Our target is the dUTP diphosphatase of Fusobacterium: MQIKKPETFEELLELQRILDENTTKTRENGFTPRQRNEIDIILSLDDELQEWLKELPSELNFKTWKQKEYSRDKEHEEITDILFFILQLTNYEEFYKIPFKKSFDDWVEPKIKTVYETELEARKIIVYFFKKDLYHEQFRDDILEDYKMLCNWRKFSKQDILDKYFEKWQKNMERINKDWTLKK

We start from this 68-residue minibinder: MSELEKQLYREIGRLLREAKRLTYAAMEADGGEAAALIAEVYRIIREIKRLNVLTAEEVVADARRRGQ

Modelled complex:
């Protein structure tokens, strides 16, 4: 198995396939995880969108009563976790492969000016697009575009996401080997 | 799916793509222009919401026509 930092959408899909195959194996204690379906994946995407929102800076965070210190690294982790489920969706349903590959290959970082007066409005609009496309089958093939908009708005580059994806992928594979001893 | 329902989904999709394009433009624009672009995005979102209602009404109406 040749494991290297991913650069292409196909490399991301292969890494995700490997991870997902290992998370579904019967564990030493006899537990076999239920096979995930498309709805399970959609719900995971939405759940992770909420986890990312919880890691936004105070001025953009919906938990107005929290005194949690902002962590750029924690936001980076959570926004990257969304990509894991987009890749899982793509491996589950090949229909998404062509539009998502095109969207990934066309990823260009726009010249974003700071629009502090409209930051809360930007958050609202971007989340609206993501949830609208996520829960309506007719529009779900645009989810990777919505993800790119999240990343671009928060100034996480394509390379920032690829680097964090690989870091988290390696940690997840180590966790499986250590914590979820697989049945021989 | 009825022809009207298909037309409604096509128009909603067109409006979504335009709203996303304007959102990127707003992210790159200066203050007053950004605000105007965001206002136009909200206008489009309101139109999408109206079309969603029409789509739901057509789904019910089509089901009644087919069930009669």
């Amino acid at each position: 198995m040749q494991i290297k930092k991913p650069e292409t959408f196909e490399e991301l899909l292969e890494l995700q396939r490997i991870l997902d195959e290992n998370t579904t194996k019967t564990r030493e204690n006899g537990f076999t995880p239920r096979q995930r379906n498309e709805i399970d994946i959609i719900l995971s995407l939405d759940d992770e969108l909420q986890e990312w929102l919880k890691e936004l800076p105070s001025e953009l965070n919906f938990k107005t009563w929290k005194q949690k210190e902002y962590s750029r690294d924690k936001e980076h982790e959570e926004i990257t976790d969304i990509l894991f489920f987009i890749l899982q969706l793509t491996n589950y349903e090949e229909f998404y492969k062509i539009p998502f590959k095109k969207s990934f290959d066309d990823w260009v970082e726009p010249k974003i000016k700071t629009v502090y007066e409209t930051e809360l409005e930007a958050r609202k609009i971007i989340v609206y697009f993501f949830k609208k496309d996520l829960y309506h089958e007719q529009f779900r093939d645009d989810i990777l575009e919505d993800y790119k908009m999240l990343c671009n708005w928060r100034k996480f580059s394509k390379q920032d996401i690829l680097d964090k994806y690989f870091e988290k992928w390696q940690k997840n594979m180590e966790r499986i080997n250590k914590d979820w001893t697989l049945k021989k | 799916m009825s022809e009207l329902e298909k037309q409604l989904y096509r128009e909603i999709g067109r409006l979504l793509r335009e709203a996303k394009r304007l959102t990127y433009a707003a992210m790159e624009a200066d203050g007053g222009e950004a605000a105007a672009l965001i206002a136009e995005v909200y206008r489009i979102i309101r139109e999408i919401k109206r079309l969603n209602v029409l789509t739901a009404e057509e789904v019910v109406a089509d089901a009644r026509r087919r069930g009669q």

The site is mostly helical. The target offers a hydrophobic stretch around I125, F129 and M149, bordered by charged residues such as E121, K132 and D146, and by loops carrying K113 and F139. The binder lays two helices across it. All structures and outcomes here are computed rather than measured, so real binding may differ. Each step modifies the best design so far, which we call the parent.

## Step 1: L16I and Y42W

On the binder's first helix, L16 rests against the target's K132 and F139. On the second, Y42 hydrogen-bonds to target E121 and touches K124 and I125. With both replaced, the design ranks lower. I16 adds target F129, while W42 keeps the hydrogen bond but loses packing against E121. These contacts offer no clear explanation.

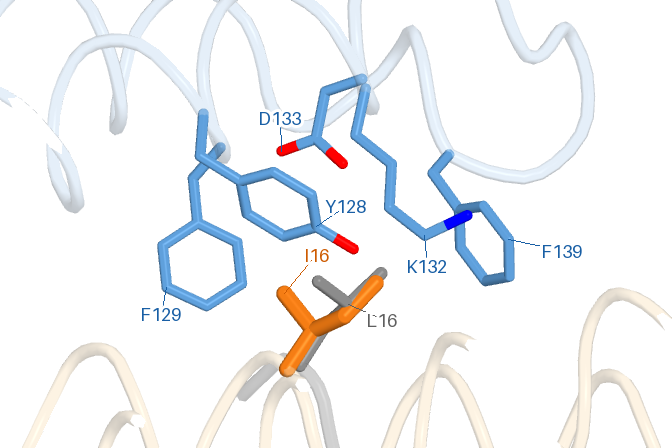
L16I near target F129, K132 and F139, with the old side chain gray, the new one orange and target residues blue. Each close-up shows one of several predicted models, with close polar atoms joined by dashes; only those that persist from model to model count as bonds in the text.

## Step 2: M1G and I12F

Binder M1 only grazes target Q138, while I12 leans on F139. Computed binding goes down sharply. F12 reaches target K132, but binder Y9 and L16 lose F139, suggesting that the ring crowds its neighbours.

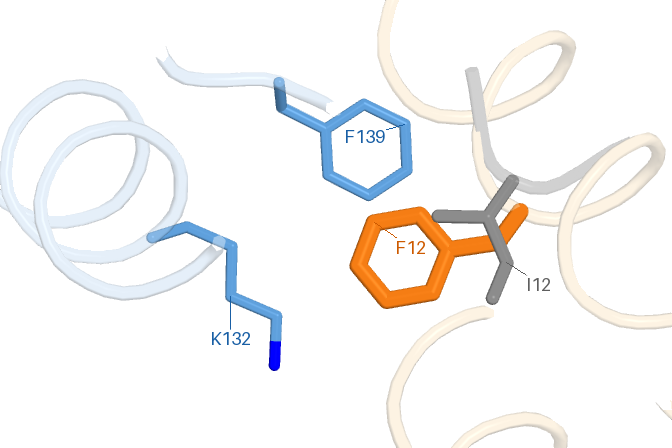
I12F beside target K132 and F139.

## Step 3: M27W and A34R

Binder M27 sits among the target's I112, I126, M149 and W153, while A34 has no lasting partner. The modelled interface improves, and we carry both replacements forward. W27 adds target A122. R34 touches target V115 and hydrogen-bonds to T118 and the K113 backbone. Fuller packing, new polar bonds or both could be responsible.

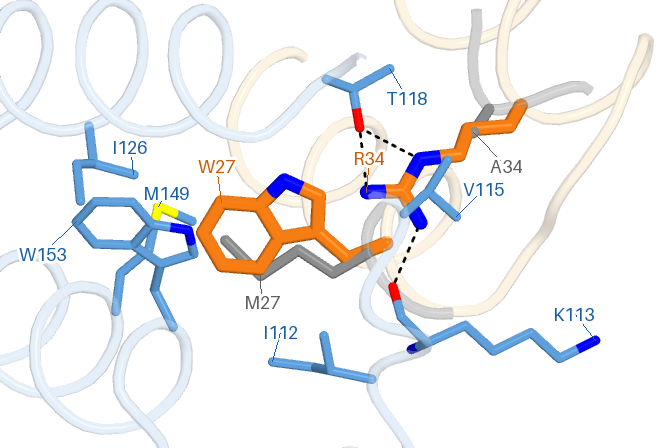
M27W and A34R among target I112, K113, T118 and W153.

## Step 4: I12V and I48V

Binder I12 contacts target F139, and I48 just brushes Y128 and K132. This pair ranks far lower. Each valine keeps similar contacts, but W27 loses target A122, and R34 loses V115 and T118. Perhaps trimming these side chains shifts how the whole binder sits.

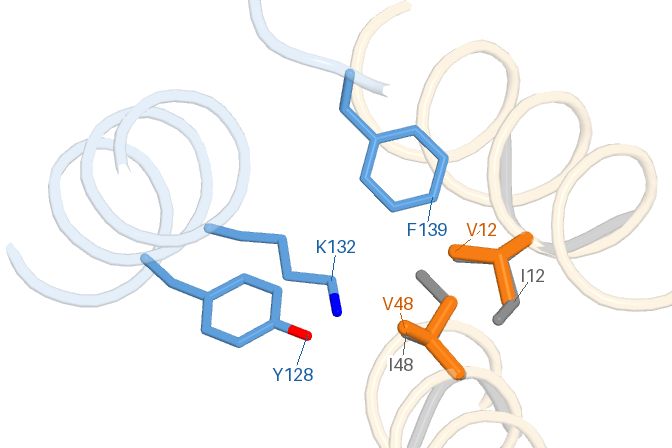
I12V and I48V with target Y128, K132 and F139.

## Step 5: G13A and R34E

Binder G13 hardly meets target F139, whereas R34 bonds to K113 and T118. By the model, the variant is far less likely to bind, and it cannot be placed reliably. Glutamate might be repelled by target E119, though the alanine could also contribute.

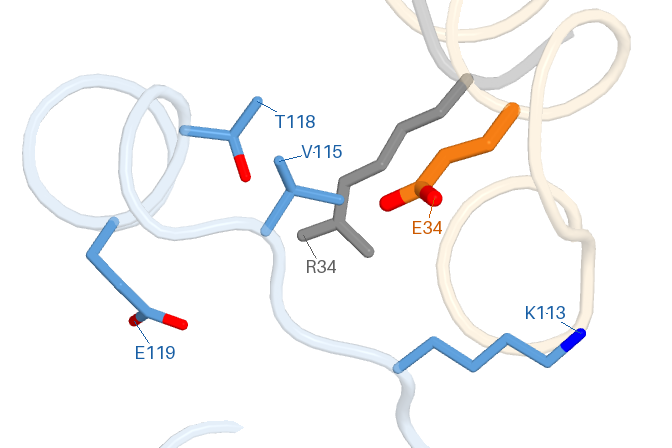
R34E near target K113, V115, T118 and E119.

## Step 6: I38L and N52D

On the second helix, I38 touches target T118 and N52 hydrogen-bonds to K132. The design ranks higher and becomes the parent. L38 only skims target E121 and I125, while D52 forms a salt bridge with K132. That charge pairing is a plausible reason, although neither replacement is tested alone.

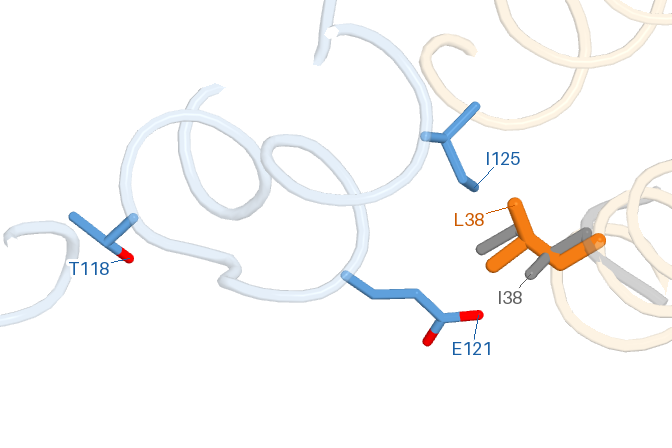
I38L beside target T118, E121 and I125.

## Step 7: K20T and Y42N

Binder K20 lies across target F129 and M149 and pairs with D133 and D146. Our Y42 meets target E121 and I125. Computed binding falls steeply, and no dependable arrangement emerges. Both new side chains are shorter, and threonine lacks lysine's charge, so packing and salt bridges probably suffer.

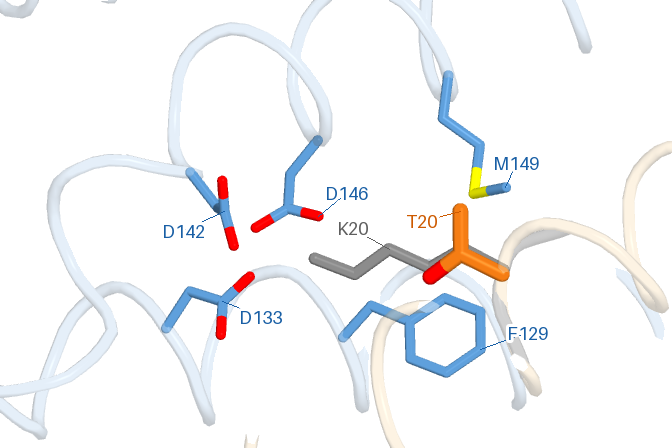
K20T, overlaid on the parent's pose, near target D133, D142 and D146.

## Step 8: L16E and K20N

Here we change binder L16, against target K132 and F139, along with the salt-bridging K20. The result ranks far lower, with no trustworthy placement. Adding a negative charge while removing a positive one probably clashes with the target's nearby aspartates.

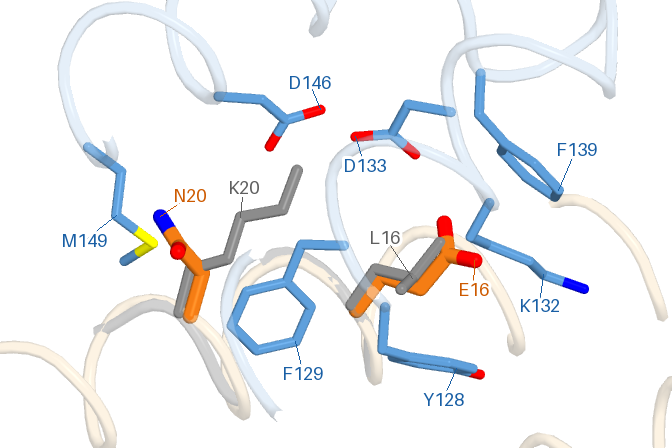
K20N and L16E, overlaid on the parent's pose, near target D133, F139 and D146.

## Step 9: I12V and Y24A

Binder I12 touches target F139, while Y24 covers P110 and M149 and hydrogen-bonds to N152. The modelled interface deteriorates. V12 still reaches F139, but A24 holds nothing consistently. Losing the ring is a likely cost, though I12V may share the blame.

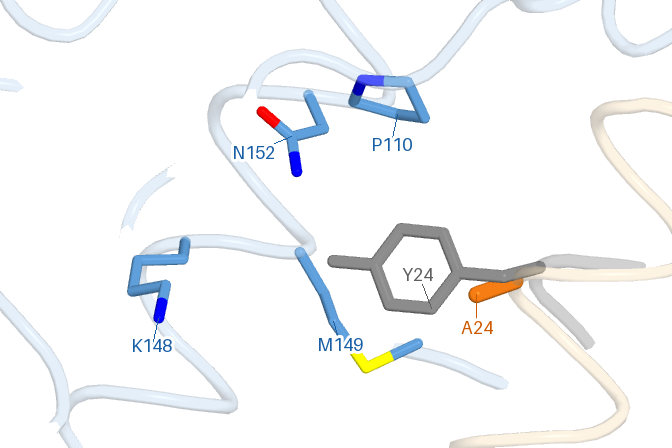
Y24A near target P110, M149 and N152.

## Step 10: Y24L and R34P

Binder Y24 has those same partners, and in this parent R34 engages target Y116 and E119. Computed binding goes down. L24 retains only target M149, and P34 loses steady contact. Either loss could matter, and proline may also disturb the helix.

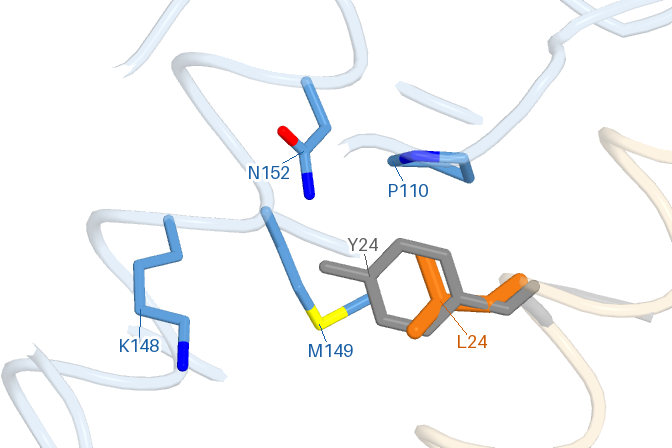
Y24L near target P110, M149 and N152.

## Step 11: I12R and I45L

The binder's I12 and I45 rest on target rings, F139 and Y128 respectively. The model finds this variant much less likely to bind and gives it no reliable position. A charged arginine may suit F139 poorly, but we cannot separate that from the leucine's effect.

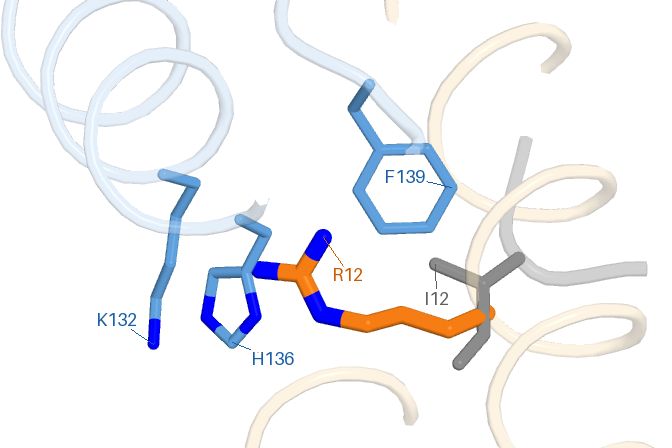
I12R beside target K132, H136 and F139.

## Step 12: G13N and L16Y

Binder G13 sits at the edge of target F139, which L16 contacts along with K132. The design ranks far below the parent. N13 and Y16 both press on F139, and Y16 hydrogen-bonds to target D133, but binder Y9 and I12 lose F139. The new contacts seem to displace more useful ones.

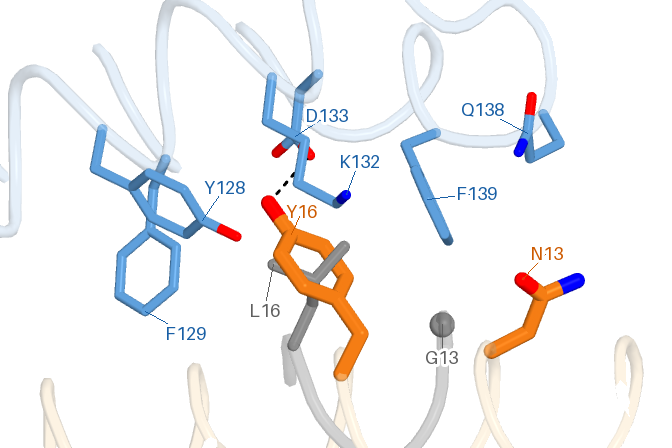
L16Y and G13N among target K132, D133, Q138 and F139.

## Step 13: Y42R and G67R

Binder Y42 hydrogen-bonds to target E121 and touches I125, while G67 has no regular partner. Computed binding goes up, and both replacements stay. R42 makes a salt bridge with E121, whereas R67 remains unengaged. The contacts point toward R42, though R67 could help through overall charge or helix stability.

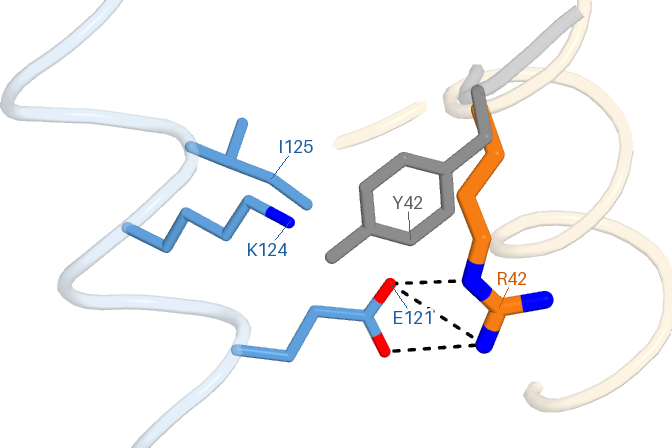
Y42R beside target E121, K124 and I125.

## Step 14: Y24H and A29W

Binder Y24 spans target P110, M149 and N152, and A29, in the connecting loop, grazes K113. This variant ranks lower. H24 keeps only M149, and W29 gains little despite its size. The smaller ring apparently cannot match tyrosine's reach.

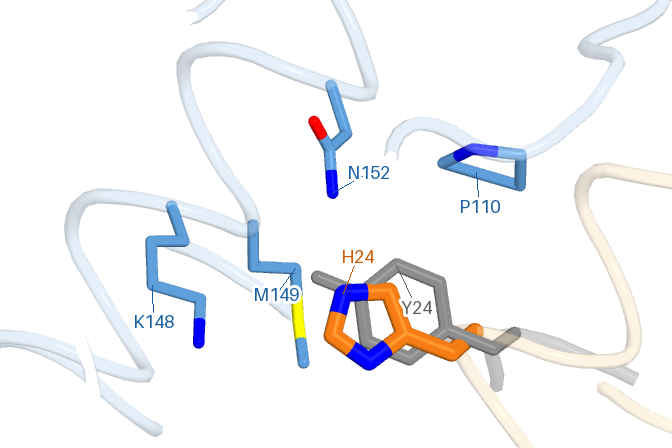
Y24H near target P110, M149 and N152.

## Step 15: R34Q and D52E

Binder R34 now engages target K113, V115, T118 and E119, while D52 pairs with K132. Binding becomes less likely, by the model. E52 preserves its salt bridge, but Q34 moves to target T114 and Y116. Losing arginine's network, including the E119 salt bridge, seems the likelier cause.

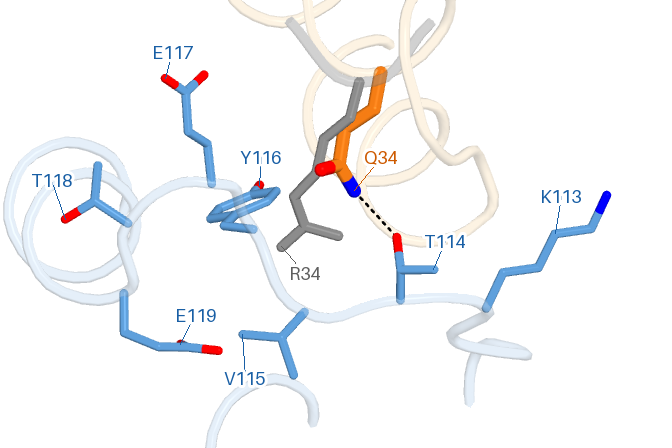
R34Q along target residues K113 through E119.

## Step 16: E28M and I48L

Binder E28 skims target P110, K111 and K113, and I48 brushes Y128 and K132. The ranking is essentially unchanged, so we keep the parent. M28 stays peripheral, L48 settles against target Y128, and binder L16 loses F129. These small changes may cancel out.

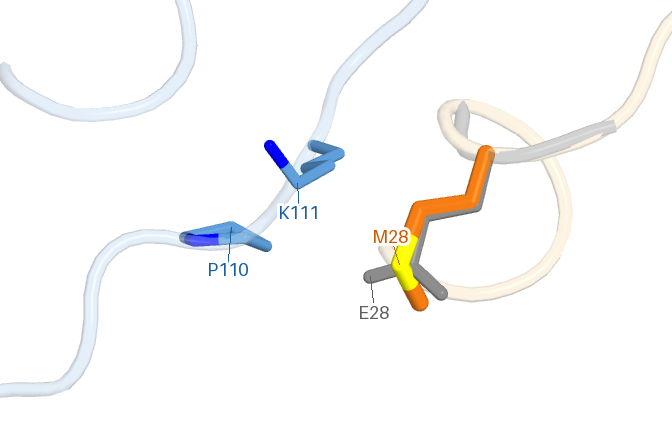
E28M beside target P110 and K111.

## Step 17: Y24F and R34M

Binder Y24 hydrogen-bonds to target N152, and R34 makes polar links to K113, T118 and E119. The modelled interface deteriorates badly. F24 keeps the ring's packing without the hydrogen bond, and M34 merely rests on T118. Packing alone, it appears, cannot make up for the combined polar losses.

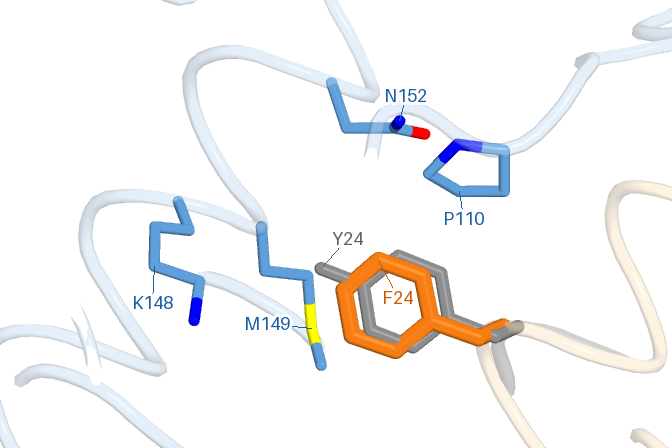
Y24F near target P110, M149 and N152.

## Step 18: L16F and R42M

Binder L16 contacts target F129, K132 and F139, while R42 pairs with E121. Computed binding drops a long way. F16 trades F139 for target Y128, and M42 exchanges the salt bridge for contact with I125. Either trade could account for the drop.

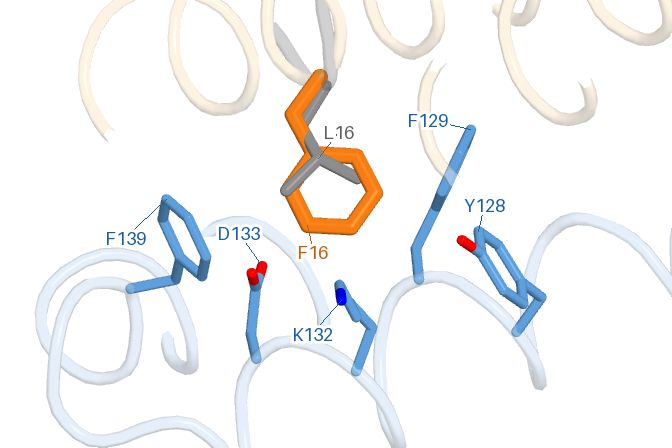
L16F among target Y128, F129, K132 and F139.

## What this target wants

The best design comes from step 13, carries M27W, A34R, I38L, Y42R, N52D and G67R, and ranks far above the start: MSELEKQLYREIGRLLREAKRLTYAAWEADGGERAALLAEVRRIIREIKRLDVLTAEEVVADARRRRQ

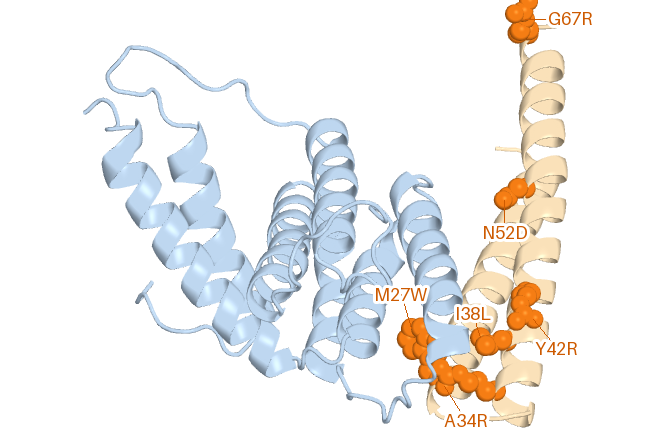
The final complex, with the target pale blue, the binder pale orange and side chains that differ from the start as orange spheres.

Its interface is confidently predicted, though with replacements always paired, individual preferences remain inferences. On the binder's first helix, the predictions favor medium-sized aliphatic side chains, I12 and L16, against target F139, and a positive K20 facing target D133, D142 and D146. They favor Y24, with its ring on target P110 and M149 and its hydroxyl at N152, and a large W27 in the hydrophobic pocket beside target W153.

On the second helix, they favor complementary charges: R34 for target E119 and its neighbours, R42 for E121, and D52 for K132. They argue against bulkier or charged side chains at binder positions 12 and 16, against trimming I12 or Y24, and against removing the positive charges at 20, 34 and 42.